The target is a bacterial HTH luxR-type domain-containing protein: MKRKRSKRKVVREDRPKLLSRRESQVVELMGKGLSRAEISDRLGVSRKCVSVFIERARAKFHLKTALQLRHLAFRLEENRKMFLQ

The starting antibody Fv, with each chain numbered sequentially: VH: EVQLQESGPSLVKPSQTLSLTCSVTGDSVSKEIWSWIRKFPGNKLEYMGYISKEGNTFYHPSLKSRISITRDTSKNQHYLQLSSVTTEDTATYYCANKGLEYWGEGTLVTVSA VL: DIVLTQSPATLSVTPGDSVSLSCRASQSVYIFLHWYQQKSHESPRLLIKYISTSVSGIPSRFSGSGSGTDFTLSINSVETEDFGMYFCQQTYSLPLTFGGGTKLEIK

Co-folded model of the target and the binder:
């Protein structure tokens, strides 16, 4: 019985940034424990592109390492399951 | 379009159990996480807890064993029970979806002798 | 519990003024900070999610900014329909918590 309600979702490009769609996809898969290679395969993009998205996401969260980003990605996955989506 | 409607008594006596129903239309109760929130006099909002897609619950620690959130998928409803109420439980009670994007209209419950 | 402290408690303004509402978290909530509006006799309405992402249908005069522990909701050129309560809310950790609110009222 679930119906899609797509008309209510708008992301404004002129606002201070949250993650882009691709960055969000990459971070989501990081939170599920996938490696860069597995993310590359799942999304159909090169490993180089995955690394660019990881670097951009890391910078947006002001994190110094990819490991810190992976920790935060696990928290984000918990949030998506339980709170806001 | 998702719609939520709270129903239940507006007046409850101290020490009784407050019981509220949230009726959901436009989405399935079993396929989403549903929350209860209350607003006290003075505009303070308190997140009370949720029931997950799997039927698991989270409760605010201050409400501990007094609170129960349940659901009935055949009626597409979820429920709040708050036992042993006092006048400090007087509030407007809201049900909402997981993201707190859709809120019911709210129902004022007064706890008074 | 993560405490969200909103200031000022009350803002009295004339329509057309631009205002900023503050929310400070007792610890970092990263991007998990959201803003709600509640007008008299209405339910809360989500305005901004994840610091700065506007919800569909929200007027562009509302914007959010900040990071970590310090967050701001800005309203450019307040309109008469904007008067009411504004709450920040975090979803970083359970229990979810709300700020104490800022009342935006007509001067």
């Amino acid at each position: 019985m679930k119906r899609k309600r797509s008309k209510r979702k708008v992301v404004r490009e002129d606002r201070p940034k949250l993650l882009s769609r691709r960055e969000s996809q990459v971070v989501e898969l990081m939170g599920k424990g996938l490696s860069r290679a597995e993310i590359s395969d799942r999304l159909g993009v090169s490993r180089k592109c995955v690394s660019v998205f990881i670097e951009r996401a890391r910078a947006k969260f002001h994190l110094k390492t990819a490991l810190q980003l992976r920790h935060l990605a696990f928290r984000l996955e918990e949030n998506r399951k339980m709170f806001l989506q | 379009e998702v719609q939520l409607q709270e129903s239940g008594p507006s007046l409850v006596k101290p020490s009784q159990t407050l019981s509220l129903t949230c009726s959901v239309t436009g989405d399935s109760v079993s396929k989403e996480i549903w929350s209860w929130i209350r607003k006290f006099p003075g505009n303070k909002l308190e997140y009370m807890g949720y029931i997950s897609k799997e039927g698991n619950t989270f409760y605010h620690p201050s409400l501990k064993s007094r609170i129960s959130i349940t659901r009935d998928t055949s009626k597409n409803q979820h429920y709040l029970q708050l036992s042993s109420v006092t006048t400090e439980d007087t509030a407007t009670y809201y049900c909402a979806n997981k993201g707190l994007e859709y809120w019911g209209e709210g129902t004022l419950v007064t706890v008074s002798a | 519990d993560i405490v969200l402290t909103q200031s000022p408690a009350t803002l009295s303004v004339t329509p057309g003024d631009s205002v900023s509402l503050s929310c400070r978290a007792s610890q970092s909530v990263y991007i998990f900070l959201h803003w709600y509006q509640q007008k008299s006799h209405e339910s809360p309405r989500l305005l901004i999610k994840y610091i700065s992402t506007s919800v569909s249908g929200i007027p562009s005069r509302f914007s959010g900014s900040g990071s970590g522990t310090d967050f701001t909701l800005s309203i450019n050129s307040v309109e008469t329909e904007d008067f009411g309560m504004y709450f920040c809310q975090q979803t970083y950790s359970l229990p979810l918590t709300f700020g104490g609110g800022t009342k935006l009222e007509i001067k």

All structures and binding effects described here are computed predictions, and none is a laboratory measurement.

## Variant 1: CDR-L3

VL Y92V trades an aromatic ring for a small branched side chain. The starting design, the first parent sequence, has no reliable pose, so the tyrosine has no assignable contacts. The replacement is predicted to weaken binding. The pose stays uncertain, leaving no structural explanation.

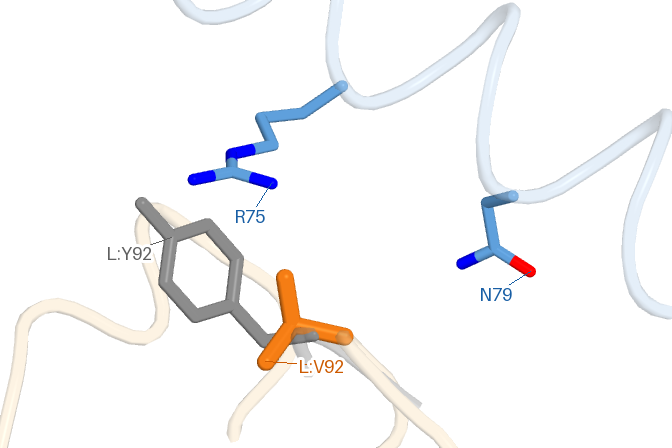
VL Y92V near target R75 and N79, with the old side chain gray, the new one orange and target residues blue. Only one of the repeated predictions is pictured each time, with dashes for its possible hydrogen bonds; some don't hold up in repeat predictions, and the text doesn't count them.

## Variant 2: CDR-L3

VL Y92D puts a negative charge at the same position. Predicted binding is essentially unchanged, and the antibody still has no settled placement. Aspartate is tolerated better than valine but is not adopted.

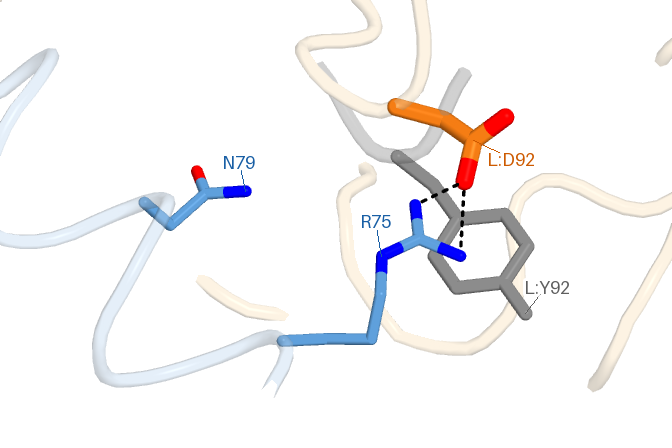
VL Y92D near target R75 and N79.

## Variant 3: CDR-L2 and CDR-L3

VL S52R/T91S/L96S adds a positive charge and shortens two side chains, all at positions without known partners. The set leaves predicted binding about level and the pose unresolved, so the parent sequence stays.

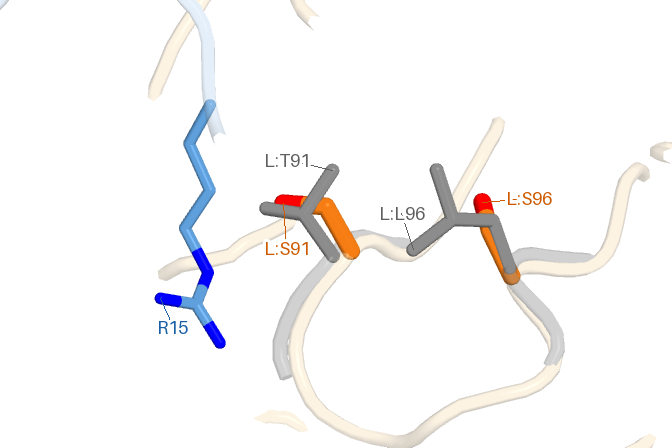
VL T91S/L96S near target R15, with the old binder overlaid on the new pose.

## Variant 4: CDR-L3

VL T91K substitutes a long, positively charged side chain for a threonine whose contacts are undefined. Lysine is predicted to weaken binding, and no dependable pose emerges to show why.

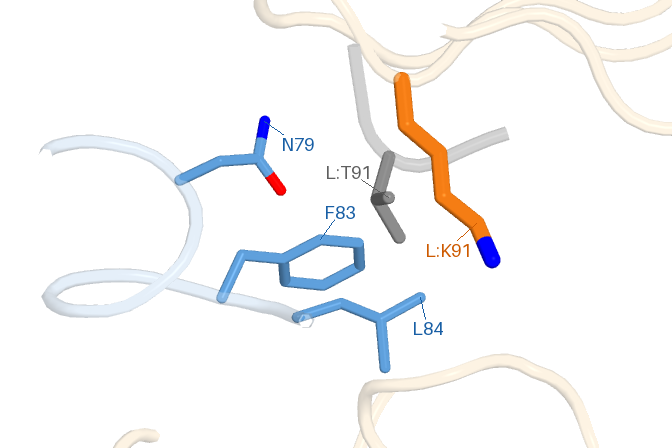
VL T91K near target N79, F83 and L84.

## Variant 5: CDR-H1, CDR-L1 and CDR-L3

VH E32Q with VL I31R/L96G removes a negative charge and two hydrophobic side chains while adding an arginine. None of the old residues has an established partner. The combination is predicted to weaken binding, again without trustworthy contacts to interpret.

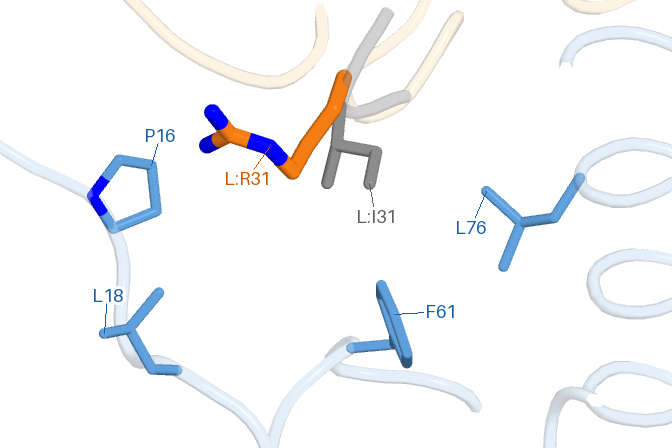
VL I31R near target P16, L18, F61 and L76.

## Variant 6: CDR-H2, CDR-L1 and CDR-L3

VH Y50F with VL H34I/L94F strips a hydroxyl, replaces a polar ring and enlarges a leucine, still in an unplaced antibody. These changes are predicted to weaken binding. The extra hydrophobic character brings no defined interface, and the starting sequence remains the parent.

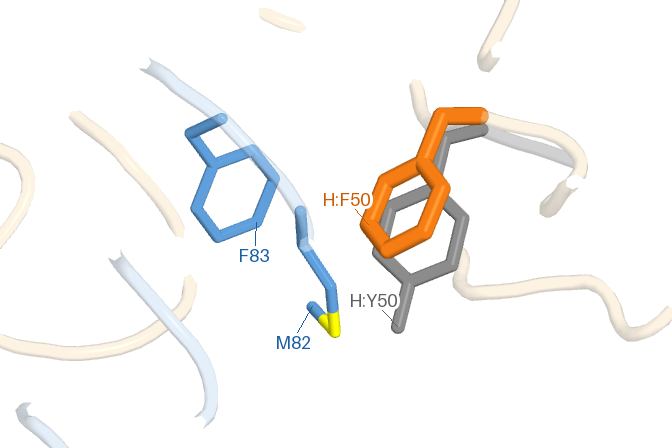
VH Y50F near target M82 and F83, with the old binder overlaid on the new pose.

## Variant 7: CDR-H1, CDR-L2 and CDR-L3

VH I33L with VL S52D/Y92D reshapes one aliphatic side chain and introduces two aspartates at positions with no assigned contacts. This variant is predicted to strengthen binding and becomes the parent sequence.

A confident pose now appears. VH L33 rests against target M82. VL D52 lies against target K17, hydrogen bonds to it through its own backbone, and also bonds to the target L18 backbone. VL D92 makes a salt bridge and a backbone hydrogen bond with target R75. Acidic groups plausibly suit these basic neighbors, but VL Y92D made little difference alone, so the gain belongs to the set.

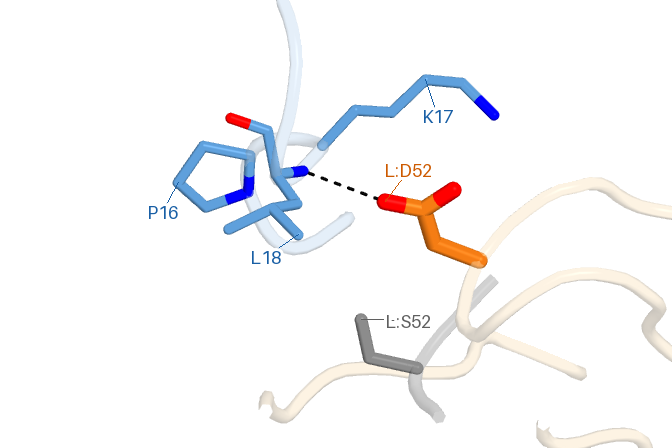
VL S52D beside target P16, K17 and L18.

## Variant 8: CDR-L1 and CDR-L3

VL Y30L/L96F alters a tyrosine lying on target L72 and a leucine lying on target F83. The pair is predicted to weaken binding sharply, and the pose is no longer reliable. Both sites stay hydrophobic, which suggests that shape matters at one or both.

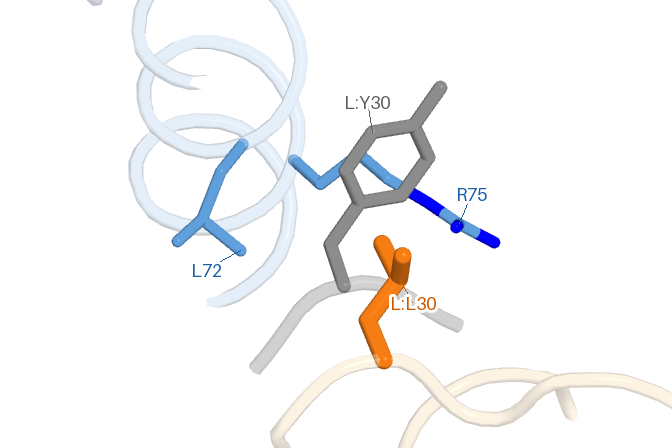
VL Y30L beside target L72 and R75.

## Variant 9: CDR-H3 and CDR-L1

The replacements are VH K98Y/G99F and VL I31G. VH K98 contacts target M82 and F83, VH G99 shares a backbone-to-backbone hydrogen bond with target F83, and VL I31 covers target F61 and L76.

Together they are predicted to weaken binding greatly, leaving no defined pose. New rings may crowd the close backbone approach, while glycine cannot cover a hydrophobic patch.

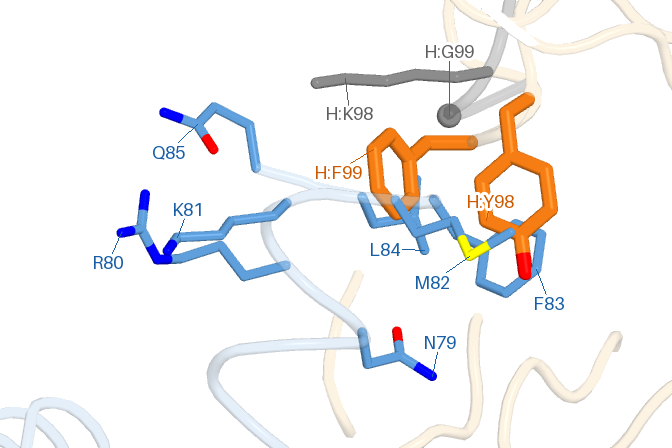
VH K98Y/G99F beside target N79 through Q85, with the variant overlaid on the earlier pose.

## Variant 10: CDR-H3 and CDR-L1

VH K98R/E101L with VL V29I changes the lysine against target M82 and F83, plus two residues with no persistent target contact. The set is predicted to strengthen binding and is carried forward.

VH R98 touches target M82, VH L101 and VL I29 still lack steady contacts, and VL Y50 now meets target N79. A subtle adjustment of the loops is possible, but the contacts do not clearly explain the gain.

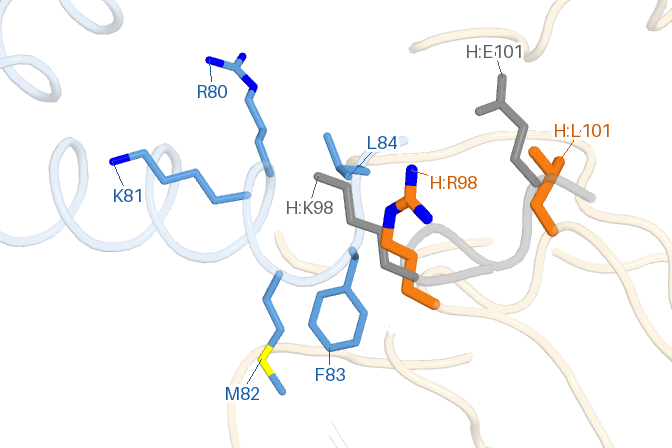
VH K98R/E101L beside target R80 through L84.

## Variant 11: CDR-H2, CDR-L1 and CDR-L2

VH Y50D with VL Y30K/S54Y puts charges in place of tyrosines touching target M82 and L72, respectively. VL S54 has no steady partner. The variant is predicted to weaken binding severely and cannot be placed with confidence. Charged groups are probably poor substitutes for rings on these nonpolar residues, though the individual effects are unknown.

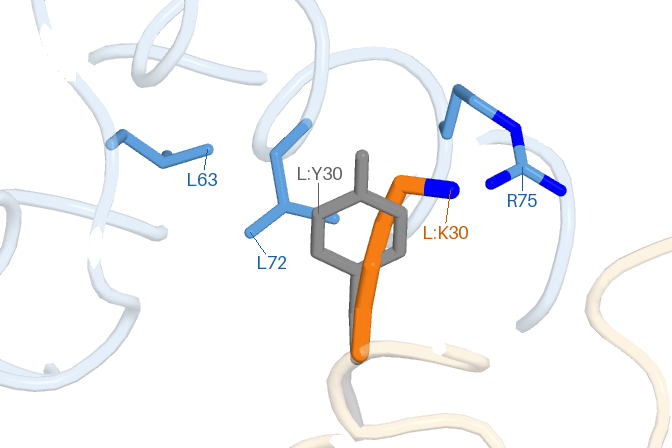
VL Y30K beside target L63, L72 and R75, with the variant overlaid on the earlier pose.

## Variant 12: CDR-L2

VL T53E replaces a threonine that only grazes target K17. This single replacement is predicted to strengthen binding substantially and enters the parent sequence.

VL E53 forms a salt bridge with target R80, and VH R98 gains a hydrogen bond to the target F83 backbone. Glutamate likely supplies both the charge and the reach to engage an arginine that threonine left unpaired.

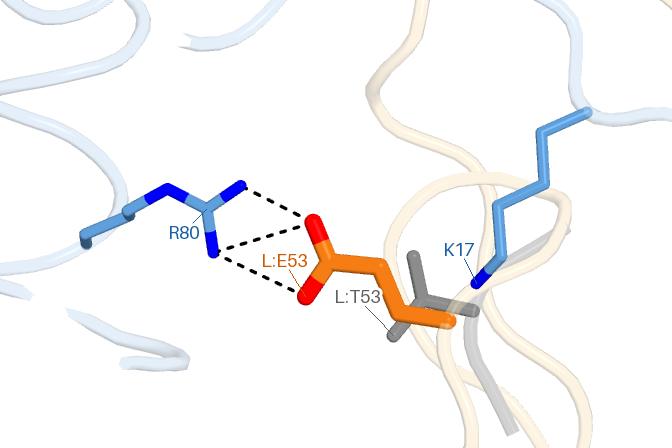
VL T53E beside target K17 and R80.

## Variant 13: CDR-L1 and CDR-L2

VL I31L/I51L moves the branch point in two side chains. VL I31 sits on target F61 and L76, while VL I51 just brushes target L18. The pair is predicted to strengthen binding, and both leucines are kept.

VL L31 retains the same partners, and VL L51 now packs against target L18. VL Y50 gains a hydrogen bond to the target N79 backbone, while VH R98 loses its bond to target F83. A closer hydrophobic fit is a reasonable explanation, although neither leucine is tested alone.

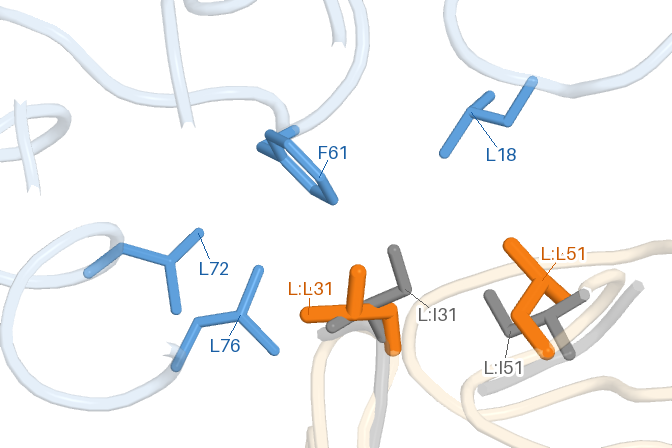
VL I31L/I51L beside target L18, F61, L72 and L76.

## Variant 14: CDR-L1 and CDR-L2

VL Y30R/Y50S/E53D changes the ring on target L72, the glutamate paired with target R80, and the extensively engaged VL Y50. That tyrosine contacts target L76, N79, R80 and L84 and hydrogen bonds with the last three.

The set is predicted to weaken binding markedly, and the pose becomes uncertain. Serine probably cannot span the tyrosine's footprint, aspartate may fall short of the salt bridge, and arginine may suit the leucine poorly.

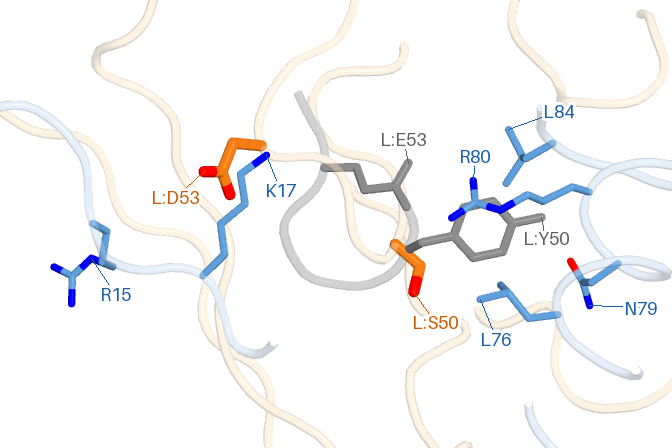
VL Y50S/E53D beside target K17, L76, N79, R80 and L84, with the variant overlaid on the earlier pose.

## Variant 15: CDR-H3 and CDR-L1

VH R98M is paired with VL L31F. In the parent sequence, the arginine lies along target M82, F83 and Q85 and hydrogen bonds to Q85 and the K81 backbone. The leucine covers target F61 and L76.

The pair is predicted to weaken binding considerably, and the pose shifts. VH M98 keeps only target M82, while VL F31 keeps both partners. VL Y30 picks up target R75, but VH Y50 loses target F83, VL Y50 loses target L76, and VL K49 loses its bond to the target Q85 backbone. Methionine's lack of side-chain hydrogen bond donors may be responsible, as may phenylalanine's bulk.

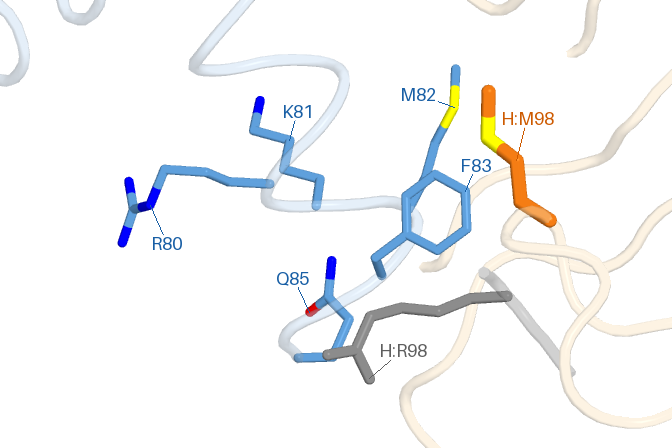
VH R98M beside target R80, K81, M82, F83 and Q85.

## Variant 16: CDR-H1, CDR-H3 and CDR-L2

VH E32T/R98K with VL D52S restores two starting residues and alters a glutamate that has no steady contact. VH R98 engages target K81, M82, F83 and Q85, and VL D52 engages target K17 and L18.

This variant is predicted to weaken binding by a wide margin. VH K98 makes only a bond to the target Q85 backbone, VL S52 skims its former partners, and VH T32 stays unengaged. VL K49 and VL Y50 lose bonds to the backbones of target Q85 and L84, respectively. Positive charge alone seems insufficient to reproduce arginine's contacts, though the lost aspartate may matter as much.

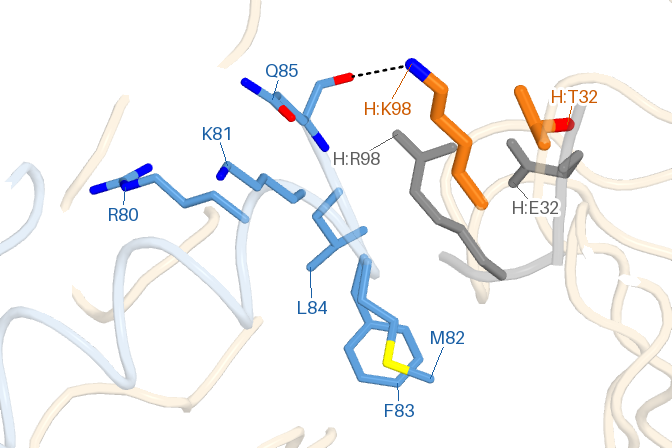
VH E32T/R98K with target R80 through Q85.

## Variant 17: CDR-H2 and CDR-L2

VH Y50G with VL Y50K/L51E removes the ring on target M82 and F83, the ring on target L76, N79, R80 and L84, and the leucine on target L18. These replacements are predicted to weaken binding drastically, with no credible pose left. The likely cost is lost packing, and the new glutamate would face a nonpolar partner.

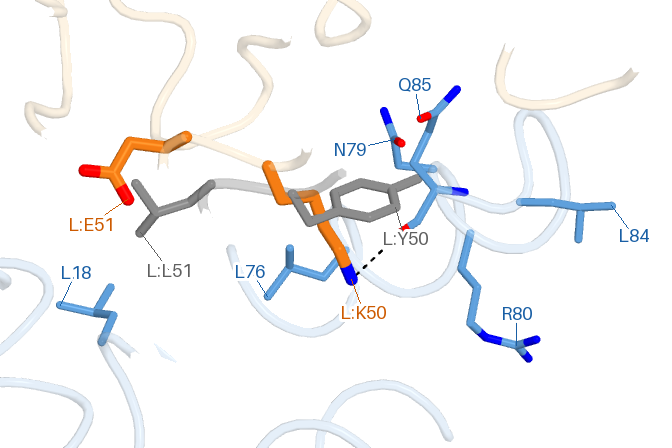
VL Y50K/L51E beside target L18, L76, N79, R80 and L84, with the variant overlaid on the earlier pose.

## Variant 18: CDR-H3 and the VL framework

VH R98W/G99E with VL K49Q changes three residues that hydrogen bond to the target backbone, at K81, F83 and Q85 respectively. The combination is predicted to weaken binding heavily and has no dependable pose. As in variant 9, an aromatic residue and the loss of glycine may obstruct CDR-H3, while glutamine may not reach as far as lysine.

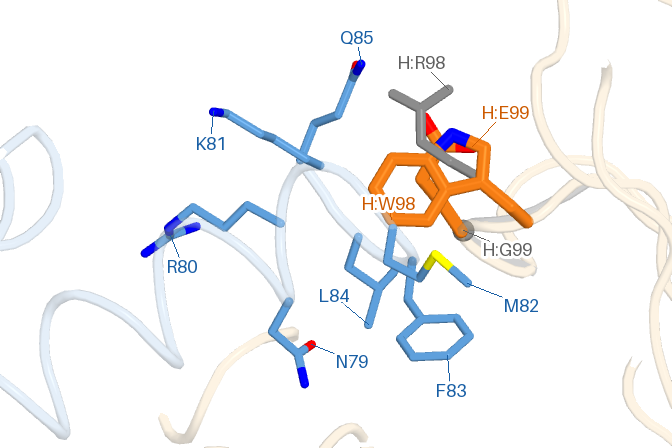
VH R98W/G99E beside target N79 through Q85, with the variant overlaid on the earlier pose.

## What the predictions favor

The best design is variant 13, which carries VH I33L/K98R/E101L and VL V29I/I31L/I51L/S52D/T53E/Y92D. It has a confidently modelled interface and is predicted to bind far more strongly than the start.

Its sequence is: VH: EVQLQESGPSLVKPSQTLSLTCSVTGDSVSKELWSWIRKFPGNKLEYMGYISKEGNTFYHPSLKSRISITRDTSKNQHYLQLSSVTTEDTATYYCANRGLLYWGEGTLVTVSA VL: DIVLTQSPATLSVTPGDSVSLSCRASQSIYLFLHWYQQKSHESPRLLIKYLDESVSGIPSRFSGSGSGTDFTLSINSVETEDFGMYFCQQTDSLPLTFGGGTKLEIK

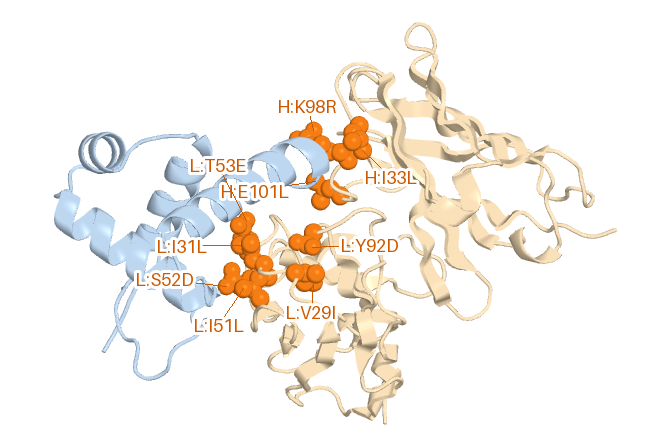
The whole final complex, with the target pale blue, the binder pale orange and side chains that differ from the start as orange spheres.

The predictions favor acidic side chains facing the target's basic residues. Glutamate at VL 53, opposite target R80, has the clearest support. Aspartates at VL 52 and VL 92 meet target K17 and R75.

Nonpolar target residues call for well-fitted hydrophobic partners: leucines at VL 31, VL 51, VL 96 and VH 33 against F61/L76, L18, F83 and M82, respectively. Aromatic VL Y30 and VL F32 cover target L72, VH Y50 covers target M82 and F83, and VL Y50 combines broad packing with hydrogen bonds around target N79.

The target's C-terminal stretch offers backbone groups to VH R98, VH G99 and VL K49, favoring long hydrogen bond donors and a glycine that allows close approach. VL T91 adds polar contacts with target N79.

The models disfavor charged or tiny residues in place of the packing side chains, and bulky rings at VH 98 and VH 99. Most of these cautions come from combined replacements, so they are less certain for any single position.